Scientist: The target is a bacterial hemerythrin-like domain-containing protein: MALKWKEQYSTGVWWQDKQHKELFDRLGMLLDALEHSRVREDISTLFEYLESYAIRHFSSEEASMERTGYSGRRAHSGEHRRFLQELAALKSEFEEAATLALIIKVQRQLAEWFVSHIGNMDKSLGAFLRAQEAKHEAVVNC

The starting minibinder is: DEDEESEDFAAFEKQLSQLLEEAPNLSRETVSERMRRAYYDFYHRLIENGNATADSYDKIARLVEKYEPKILRRAKKD

Folding the sequences together gives this model.
């Protein structure tokens, strides 16, 4: 599938970049399975892999936002909850009927969400986290 | 280019229309495979030409929603 990790998605925060790369990998596995008509049970498992890892990644970001007092935490966490709800709905629809219309919906919604979320909210969080580290270093070294 | 993109959409719709006509002679599995193949061949051309956008996805989705239910209804059951 066309969606691949690109350096322009980097937030500059090592664990975010690592986890985002792993999310893109799991999304790619799901989209590849859909393109090649893999068995329904395998595709359901790939939905679960993506969901499981998304929850883990979101938990890491939410813990960071809570620990640092990031002012955007409520809006950012809201985006995370909306994504998980949409992912669960797509999985449920797929298990009922694996139509081409649904495959296109999955491709569009998931790919657009990751690119938009990473490019906007995760970059904003990443910039905040980098600024906090620089501020801490300046205080310690003065 | 816009003109080339319009021709690609017209070709995809023609493939779906032809499959609709052929569907009574084909199984549901066969029509589903052919629709998926036509979609991915077209989609990969859009990517190669730089035309895979949110608007392109919306147009494709509308075409598939127009044709897929009809094709599936006309296809042979086992």
């Amino acid at each position: 599938m066309a969606l691949k990790w690109k350096e322009q998605y980097s937030t500059g925060v090592w664990w975010q970049d690592k986890q985002h790369k792993e999310l893109f990998d799991r999304l790619g596995m799901l989209l590849d399975a859909l393109e090649h008509s893999r068995v329904r049970e395998d595709i359901s498992t790939l939905f679960e892999y993506l969901e499981s890892y998304a929850i883990r990644h979101f938990s890491s970001e939410e813990a960071s936002m809570e620990r640092t007092g990031y002012s955007g935490r409520r809006a950012h966490s809201g985006e995370h909850r909306r994504f998980l709800q949409e992912l669960a709905a797509l999985k449920s629809e797929f298990e009922e009927a694996a139509t081409l219309a649904l495959i296109i919906k999955v491709q569009r919604q998931l790919a657009e969400w990751f690119v938009s979320h990473i490019g906007n909210m995760d970059k904003s969080l990443g910039a905040f986290l980098r600024a906090q580290e620089a501020k801490h270093e300046a205080v310690v070294n003065c | 280019d816009e003109d080339e993109e319009s021709e690609d959409f017209a070709a995809f719709e023609k493939q779906l229309s032809q499959l609709l006509e052929e569907a009574p002679n084909l199984s549901r599995e066969t029509v589903s495979e052919r629709m998926r193949r036509a979609y991915y061949d077209f989609y990969h051309r859009l990517i190669e030409n730089g035309n895979a956008t949110a608007d392109s996805y919306d147009k494709i989705a509308r075409l598939v929603e127009k044709y897929e239910p009809k094709i599936l209804r006309r296809a042979k059951k086992d």

Colleague: All structures and effects here are computed predictions, with no laboratory measurement.

Scientist: What happens on changing the binder's isoleucine 47 to arginine and alanine 54 to isoleucine?

Colleague: The originals only graze the target's Ala2 and Glu112, respectively. Predicted binding is weaker, so the start remains the reference. Binder Ile54 rests against target Glu112, but binder His44 loses its hydrogen bond to target Glu35, which may outweigh that gain.

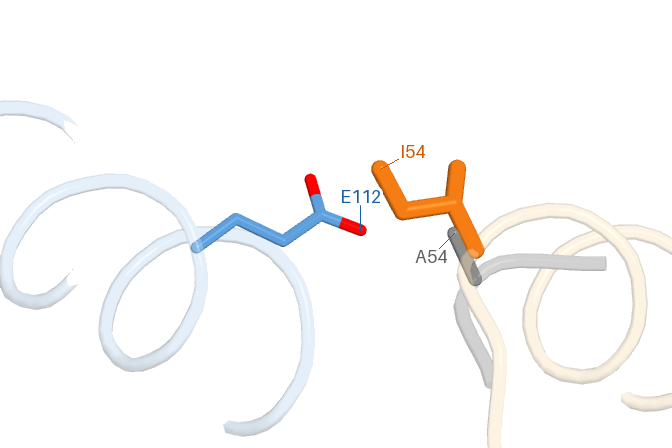
Alanine 54 to isoleucine beside target Glu112, with the old side chain gray, the new orange and target residues blue. Only one of the repeated predictions is pictured each time, with dashes for its possible hydrogen bonds; some don't hold up in repeat predictions, and the text doesn't count them.

Scientist: And tyrosine 40 to leucine, isoleucine 47 to leucine, alanine 54 to serine and tyrosine 57 to asparagine?

Colleague: Binder Tyr40, in helix 2, meets target Met1, Glu35 and Gln107, while Tyr57, in helix 3, meets target Ile104 and Arg108. The predicted effect is neutral, and the reference stays. Leu40 keeps only target Glu35, but Leu47 reaches target Met1 and Asn57 hydrogen-bonds to target Glu112, perhaps balancing the losses.

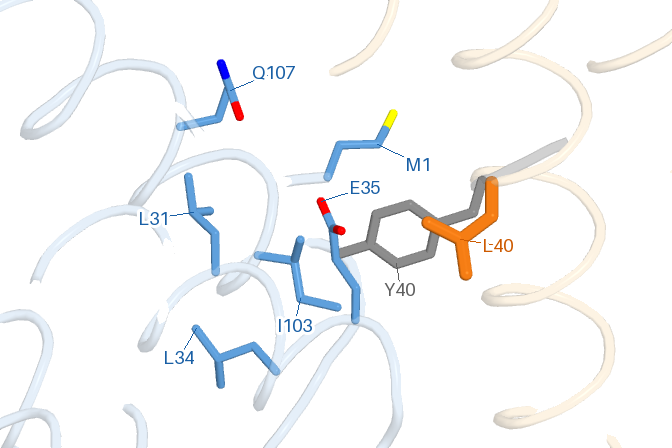
Tyrosine 40 to leucine near target Met1, Glu35 and Gln107.

Scientist: Suppose tyrosine 40 to leucine comes with alanine 54 to leucine, tyrosine 57 to tryptophan and glutamate 65 to glutamine?

Colleague: Binder Glu65, unlike those tyrosines, has no lasting partner. This mutant is predicted to impair binding. Trp57 spreads over target Met1, Gln107, Arg108 and Ala111 but leaves Ile104, and may not compensate for the contacts binder Leu40 gives up.

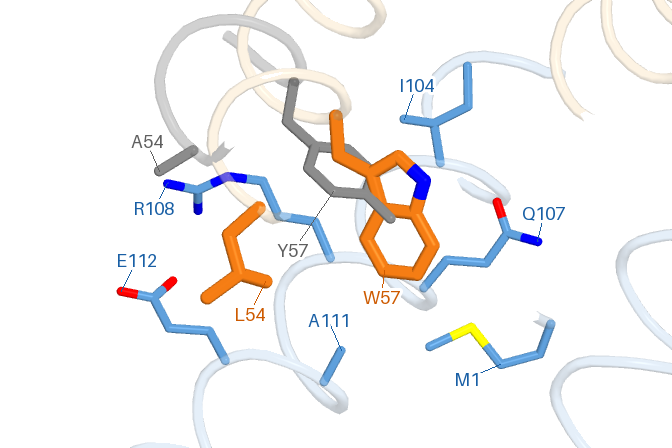
Tyrosine 57 to tryptophan and alanine 54 to leucine near target Arg108 and Glu112.

Scientist: What about histidine 44 to tyrosine with isoleucine 47 to valine?

Colleague: Binder His44 hydrogen-bonds to target Glu35 from helix 2. The pair is predicted to stabilize the complex and becomes the reference. Tyr44 keeps the bond and also lies against that glutamate, while Val47 still just grazes target Ala2. The larger ring may help, though neither substitution is tested alone.

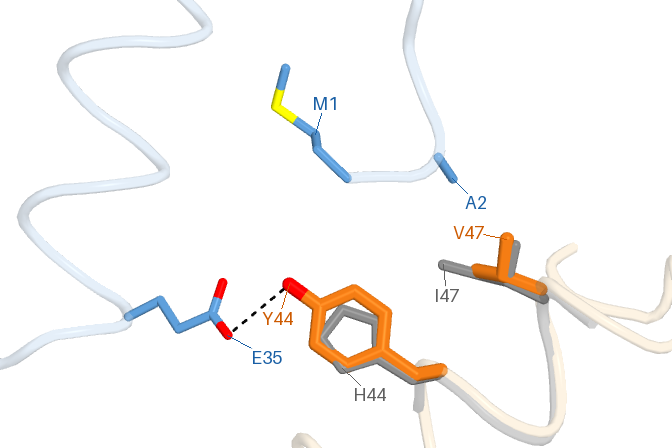
Histidine 44 to tyrosine and isoleucine 47 to valine near target Ala2 and Glu35.

Scientist: From there, tyrosine 43 to arginine and glutamate 68 to isoleucine?

Colleague: Binder Tyr43 brushes target Gln107. Glu68, in helix 3, sits against target Thr99 and Leu100 and hydrogen-bonds to the backbone of Leu100 and Ala101. Predicted binding is far weaker, with no reliable placement of the binder. The carboxylate probably caps the start of a target helix, which isoleucine cannot do.

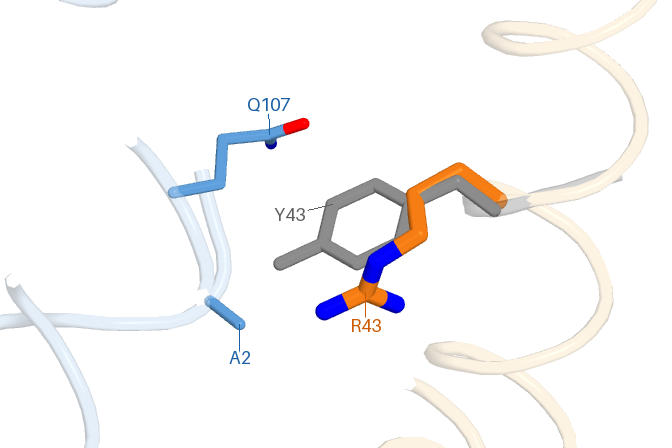
Tyrosine 43 to arginine, overlaid on the reference pose, near target Ala2 and Gln107.

Scientist: And asparagine 25 to arginine with tyrosine 43 to lysine?

Colleague: Binder Asn25, in helix 1, makes no regular contact. The predicted effect is negative. Arg25 stays unengaged and Lys43 reaches target Met1, but binder Tyr44 stops leaning on target Glu35. Perhaps Tyr43 helps position its neighbour.

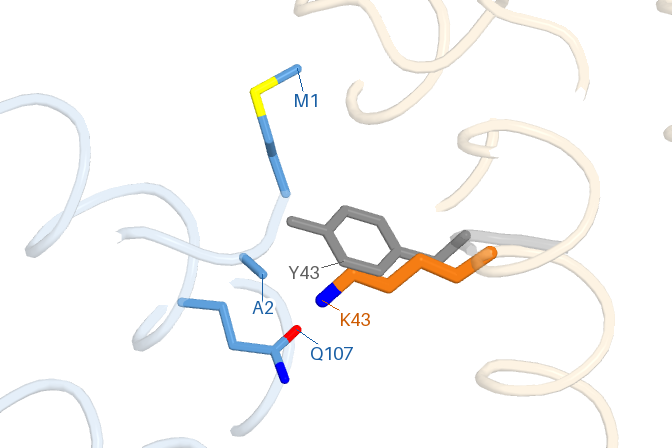
Tyrosine 43 to lysine near target Met1, Ala2 and Gln107.

Scientist: What of aspartate 58 to threonine with glutamate 68 to isoleucine?

Colleague: Binder Asp58 forms a salt bridge with target Arg108, while Glu68 holds the target backbone. This is predicted to destabilize the complex greatly, and no trustworthy arrangement emerges. Both mutants carrying Ile68 fare badly, casting suspicion on it without isolating it.

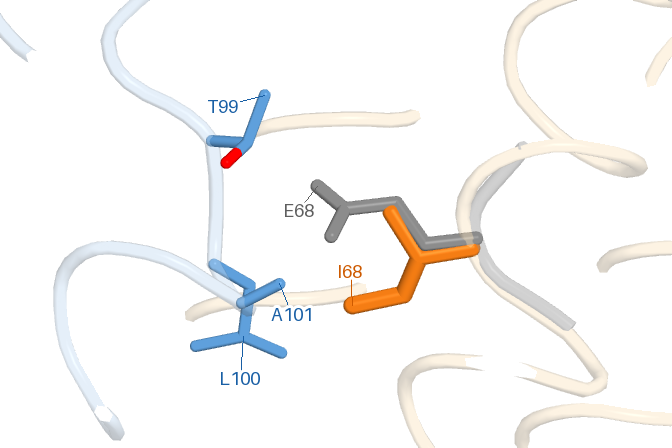
Glutamate 68 to isoleucine, overlaid on the reference pose, near target Thr99, Leu100 and Ala101.

Scientist: How do arginine 36 to lysine and tyrosine 40 to serine fare?

Colleague: Both originals touch target Glu35, and Arg36 also bonds to its backbone and meets target Ser37. Predicted binding is much weaker. Lys36 finds hydrogen bonds to target Leu34 and Ser37, but Ser40 disengages and binder Tyr44 loses target Glu35. Serine may be too small to support this patch.

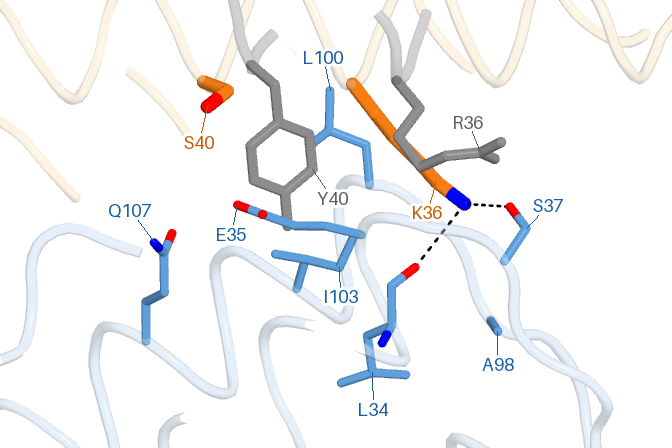
Arginine 36 to lysine and tyrosine 40 to serine near target Leu34, Glu35 and Ser37.

Scientist: Consider tyrosine 39 to phenylalanine, tyrosine 40 to glutamate, alanine 61 to leucine and glutamate 68 to asparagine.

Colleague: Binder Tyr39 lies against target Leu100, Ile104 and Gln107, hydrogen-bonding to the last, while binder Ala61 has no steady partner. The predicted effect is strongly negative, leaving the binding geometry uncertain. Removing the hydroxyl, shortening residue 68 and placing an acid near target Glu35 could all contribute.

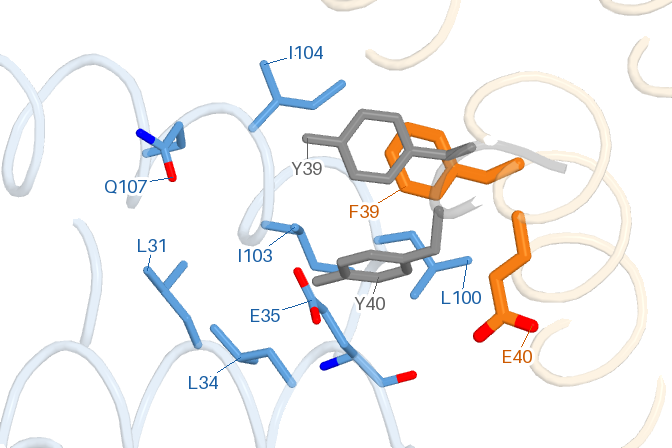
Tyrosine 39 to phenylalanine and tyrosine 40 to glutamate near target Glu35, Leu100 and Gln107.

Scientist: And arginine 36 to isoleucine with tyrosine 44 to arginine?

Colleague: Both originals hydrogen-bond to target Glu35. The mutant is predicted to impair binding. Ile36 shifts to target Ile103 and Arg44 finds no partner, so releasing that glutamate is the likely cost. An opposite charge does not guarantee a salt bridge.

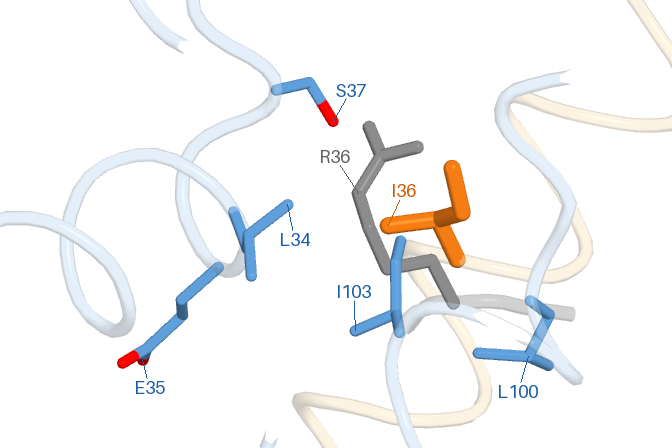
Arginine 36 to isoleucine near target Glu35, Ser37 and Ile103.

Scientist: What about tyrosine 44 to asparagine and tyrosine 57 to glycine?

Colleague: These rings rest on target Glu35 and Arg108, respectively. Predicted binding is weaker. Asn44 loses contact and Gly57 hardly reaches the arginine, suggesting that both are too short.

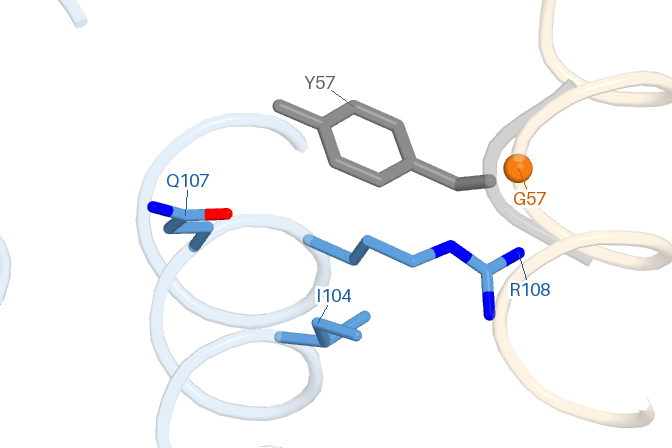
Tyrosine 57 to glycine near target Ile104, Gln107 and Arg108.

Scientist: And tyrosine 43 to lysine, tyrosine 44 to isoleucine, tyrosine 57 to histidine and leucine 72 to phenylalanine?

Colleague: Binder Leu72, in helix 3, skims target Thr99. The set is predicted to destabilize the complex severely. Phe72 settles against that threonine and His57 bonds to target Glu112, but Ile44 abandons target Glu35. That loss, perhaps compounded by binder Lys43, seems to dominate.

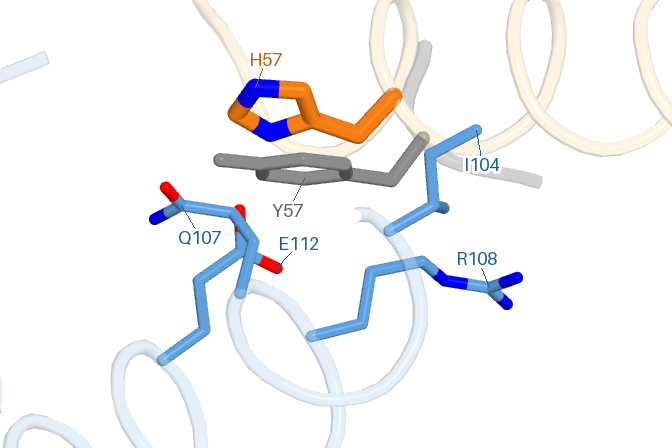
Tyrosine 57 to histidine near target Arg108 and Glu112.

Scientist: What follows from asparagine 49 to glutamine, alanine 52 to leucine, alanine 54 to phenylalanine and alanine 61 to leucine?

Colleague: Of these, only Ala54 even brushes the target, at Glu112. Predicted binding is stronger, and all four enter the reference. Phe54 covers target Met1, Arg108, Ala111 and Glu112, with a backbone hydrogen bond to Arg108. Leu61 meets target Ala101 and Ile104, loop residue Leu52 grazes target Met1, and Gln49 stays free. Burying more surface along helix 3 plausibly helps, though the credit cannot be divided.

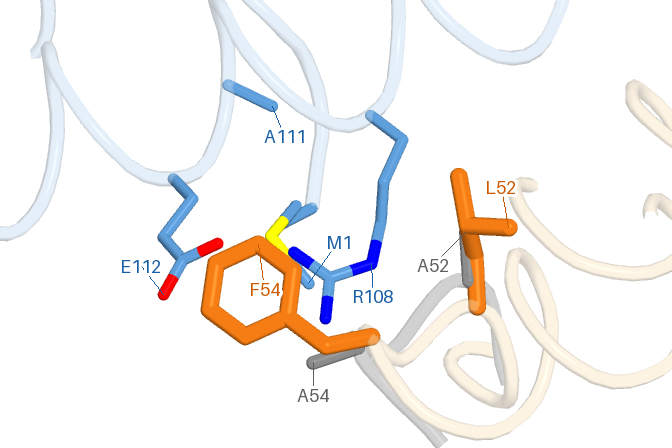
Alanine 54 to phenylalanine and alanine 52 to leucine near target Met1, Arg108, Ala111 and Glu112.

Scientist: Then arginine 36 to threonine, tyrosine 43 to histidine, phenylalanine 54 to leucine and lysine 59 to arginine?

Colleague: Binder Arg36 now hydrogen-bonds to target Ser37, and binder Lys59 is unengaged. The predicted effect is negative. Thr36 loses the bond and Leu54 retains only target Ala111 and Glu112, either of which could explain it. His43 and Arg59 add little or no contact.

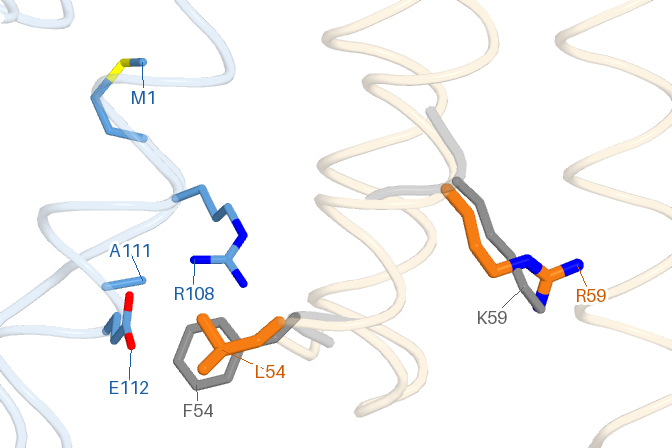
Phenylalanine 54 to leucine and lysine 59 to arginine, with target Arg108, Ala111 and Glu112.

Scientist: How about tyrosine 40 to lysine and valine 64 to aspartate?

Colleague: Tyr40 touches target Glu35, and Val64 nestles among target Leu100, Ala101 and Ile104. The pair is predicted to impair binding greatly, with no dependable model of the complex. Burying a charge in that nonpolar patch is a likely penalty.

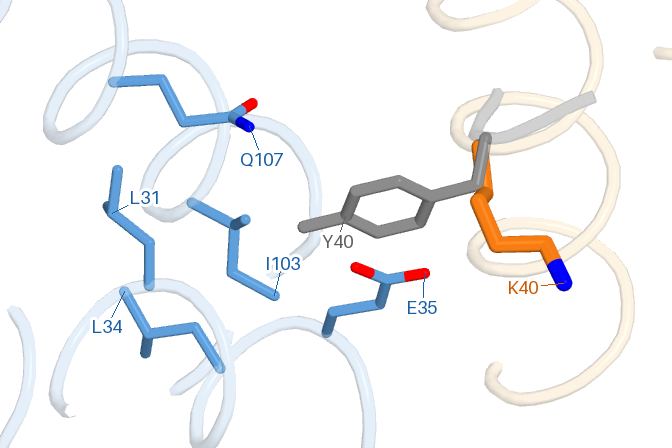
Tyrosine 40 to lysine, overlaid on the reference pose, near target Leu34, Glu35 and Ile103.

Scientist: And phenylalanine 54 to lysine, aspartate 58 to asparagine, glutamate 65 to threonine and glutamate 68 to glutamine?

Colleague: Phe54 and Asp58 engage target Arg108, Glu65 skims target Ala101, and Glu68 holds the nearby backbone. Predicted binding is weaker. Lys54 keeps only target Glu112, Asn58 trades the salt bridge for a hydrogen bond, Thr65 disengages and Gln68 loses the backbone bonds. Amides may be poor replacements for these acids.

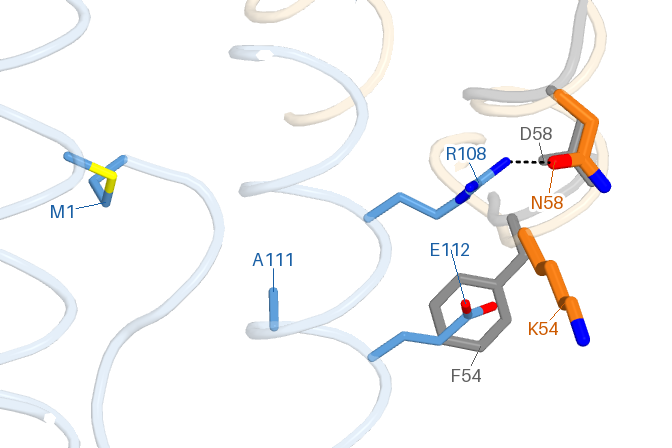
Phenylalanine 54 to lysine and aspartate 58 to asparagine near target Arg108 and Glu112.

Scientist: What of arginine 36 to tryptophan with tyrosine 43 to leucine?

Colleague: Arg36 bonds to target Ser37, and Tyr43 lightly touches target Gln107. The predicted effect is strongly negative. Trp36 lies against target Leu34, Leu100 and Ile103, Leu43 disengages, and binder Tyr57 loses target Gln107. Nonpolar contact apparently cannot replace what is lost, though the contacts hardly explain so large a drop.

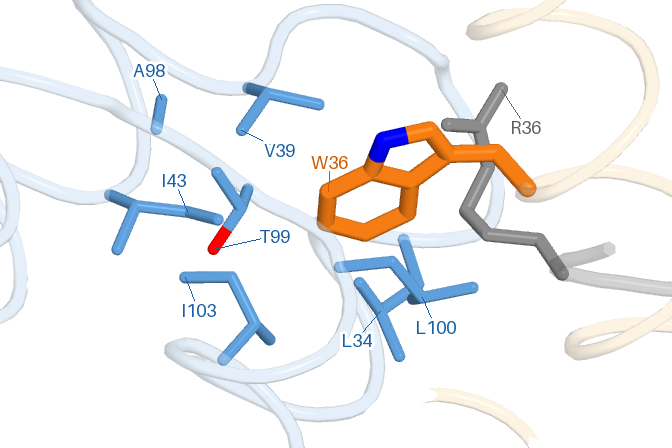
Arginine 36 to tryptophan near target Leu34, Leu100 and Ile103.

Scientist: And phenylalanine 54 to isoleucine with glutamate 65 to aspartate?

Colleague: Phe54 spans the patch around target Ala111, and Glu65 grazes target Ala101. Predicted binding is essentially unchanged, so the reference stays. Ile54 keeps target Arg108 and Glu112, and Asp65 remains marginal, suggesting that position 54 need not be aromatic.

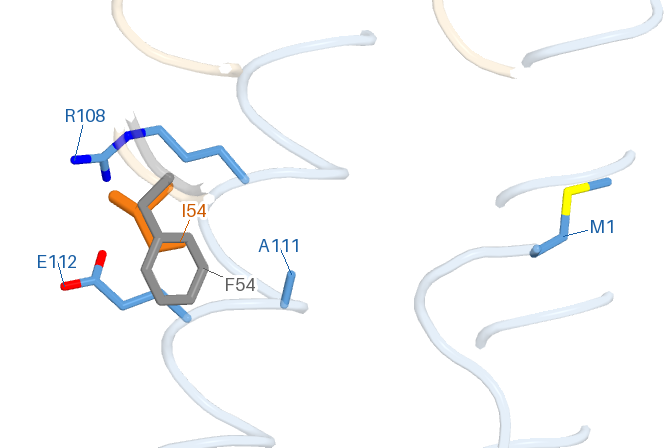
Phenylalanine 54 to isoleucine near target Met1, Arg108, Ala111 and Glu112.

Scientist: Which design is best overall?

Colleague: The one carrying Tyr44, Val47, Gln49, Leu52, Phe54 and Leu61, with far stronger predicted binding than the start: DEDEESEDFAAFEKQLSQLLEEAPNLSRETVSERMRRAYYDFYYRLVEQGNLTFDSYDKILRLVEKYEPKILRRAKKD

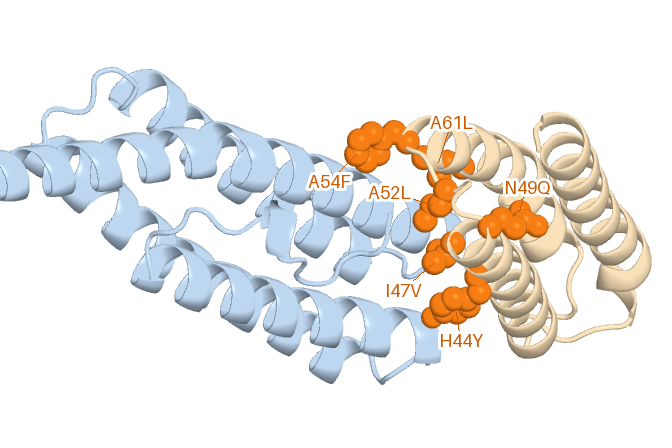
The final complex, with the target pale blue, the binder pale orange and side chains differing from the start as orange spheres.

Scientist: What does this target want from a binder?

Colleague: The predictions favor a nonpolar centre, with binder Tyr39, Leu61 and Val64 covering target Leu100, Ala101 and Ile104. They favor two acids on helix 3: Glu68 for the target backbone and Asp58 for target Arg108. Nearby, binder Tyr57 and a bulky nonpolar residue at 54, phenylalanine or isoleucine, rest against that arginine. On helix 2, they favor Arg36 for hydrogen bonding around target Ser37, and tyrosines at 40 and 44 against target Glu35.

Since substitutions always come in groups, each preference is an inference. Still, the predictions argue against charge at binder positions 40 and 64, serine at 40, replacing Arg36, Tyr43 or Glu68, and any residue at 44 that lets go of target Glu35.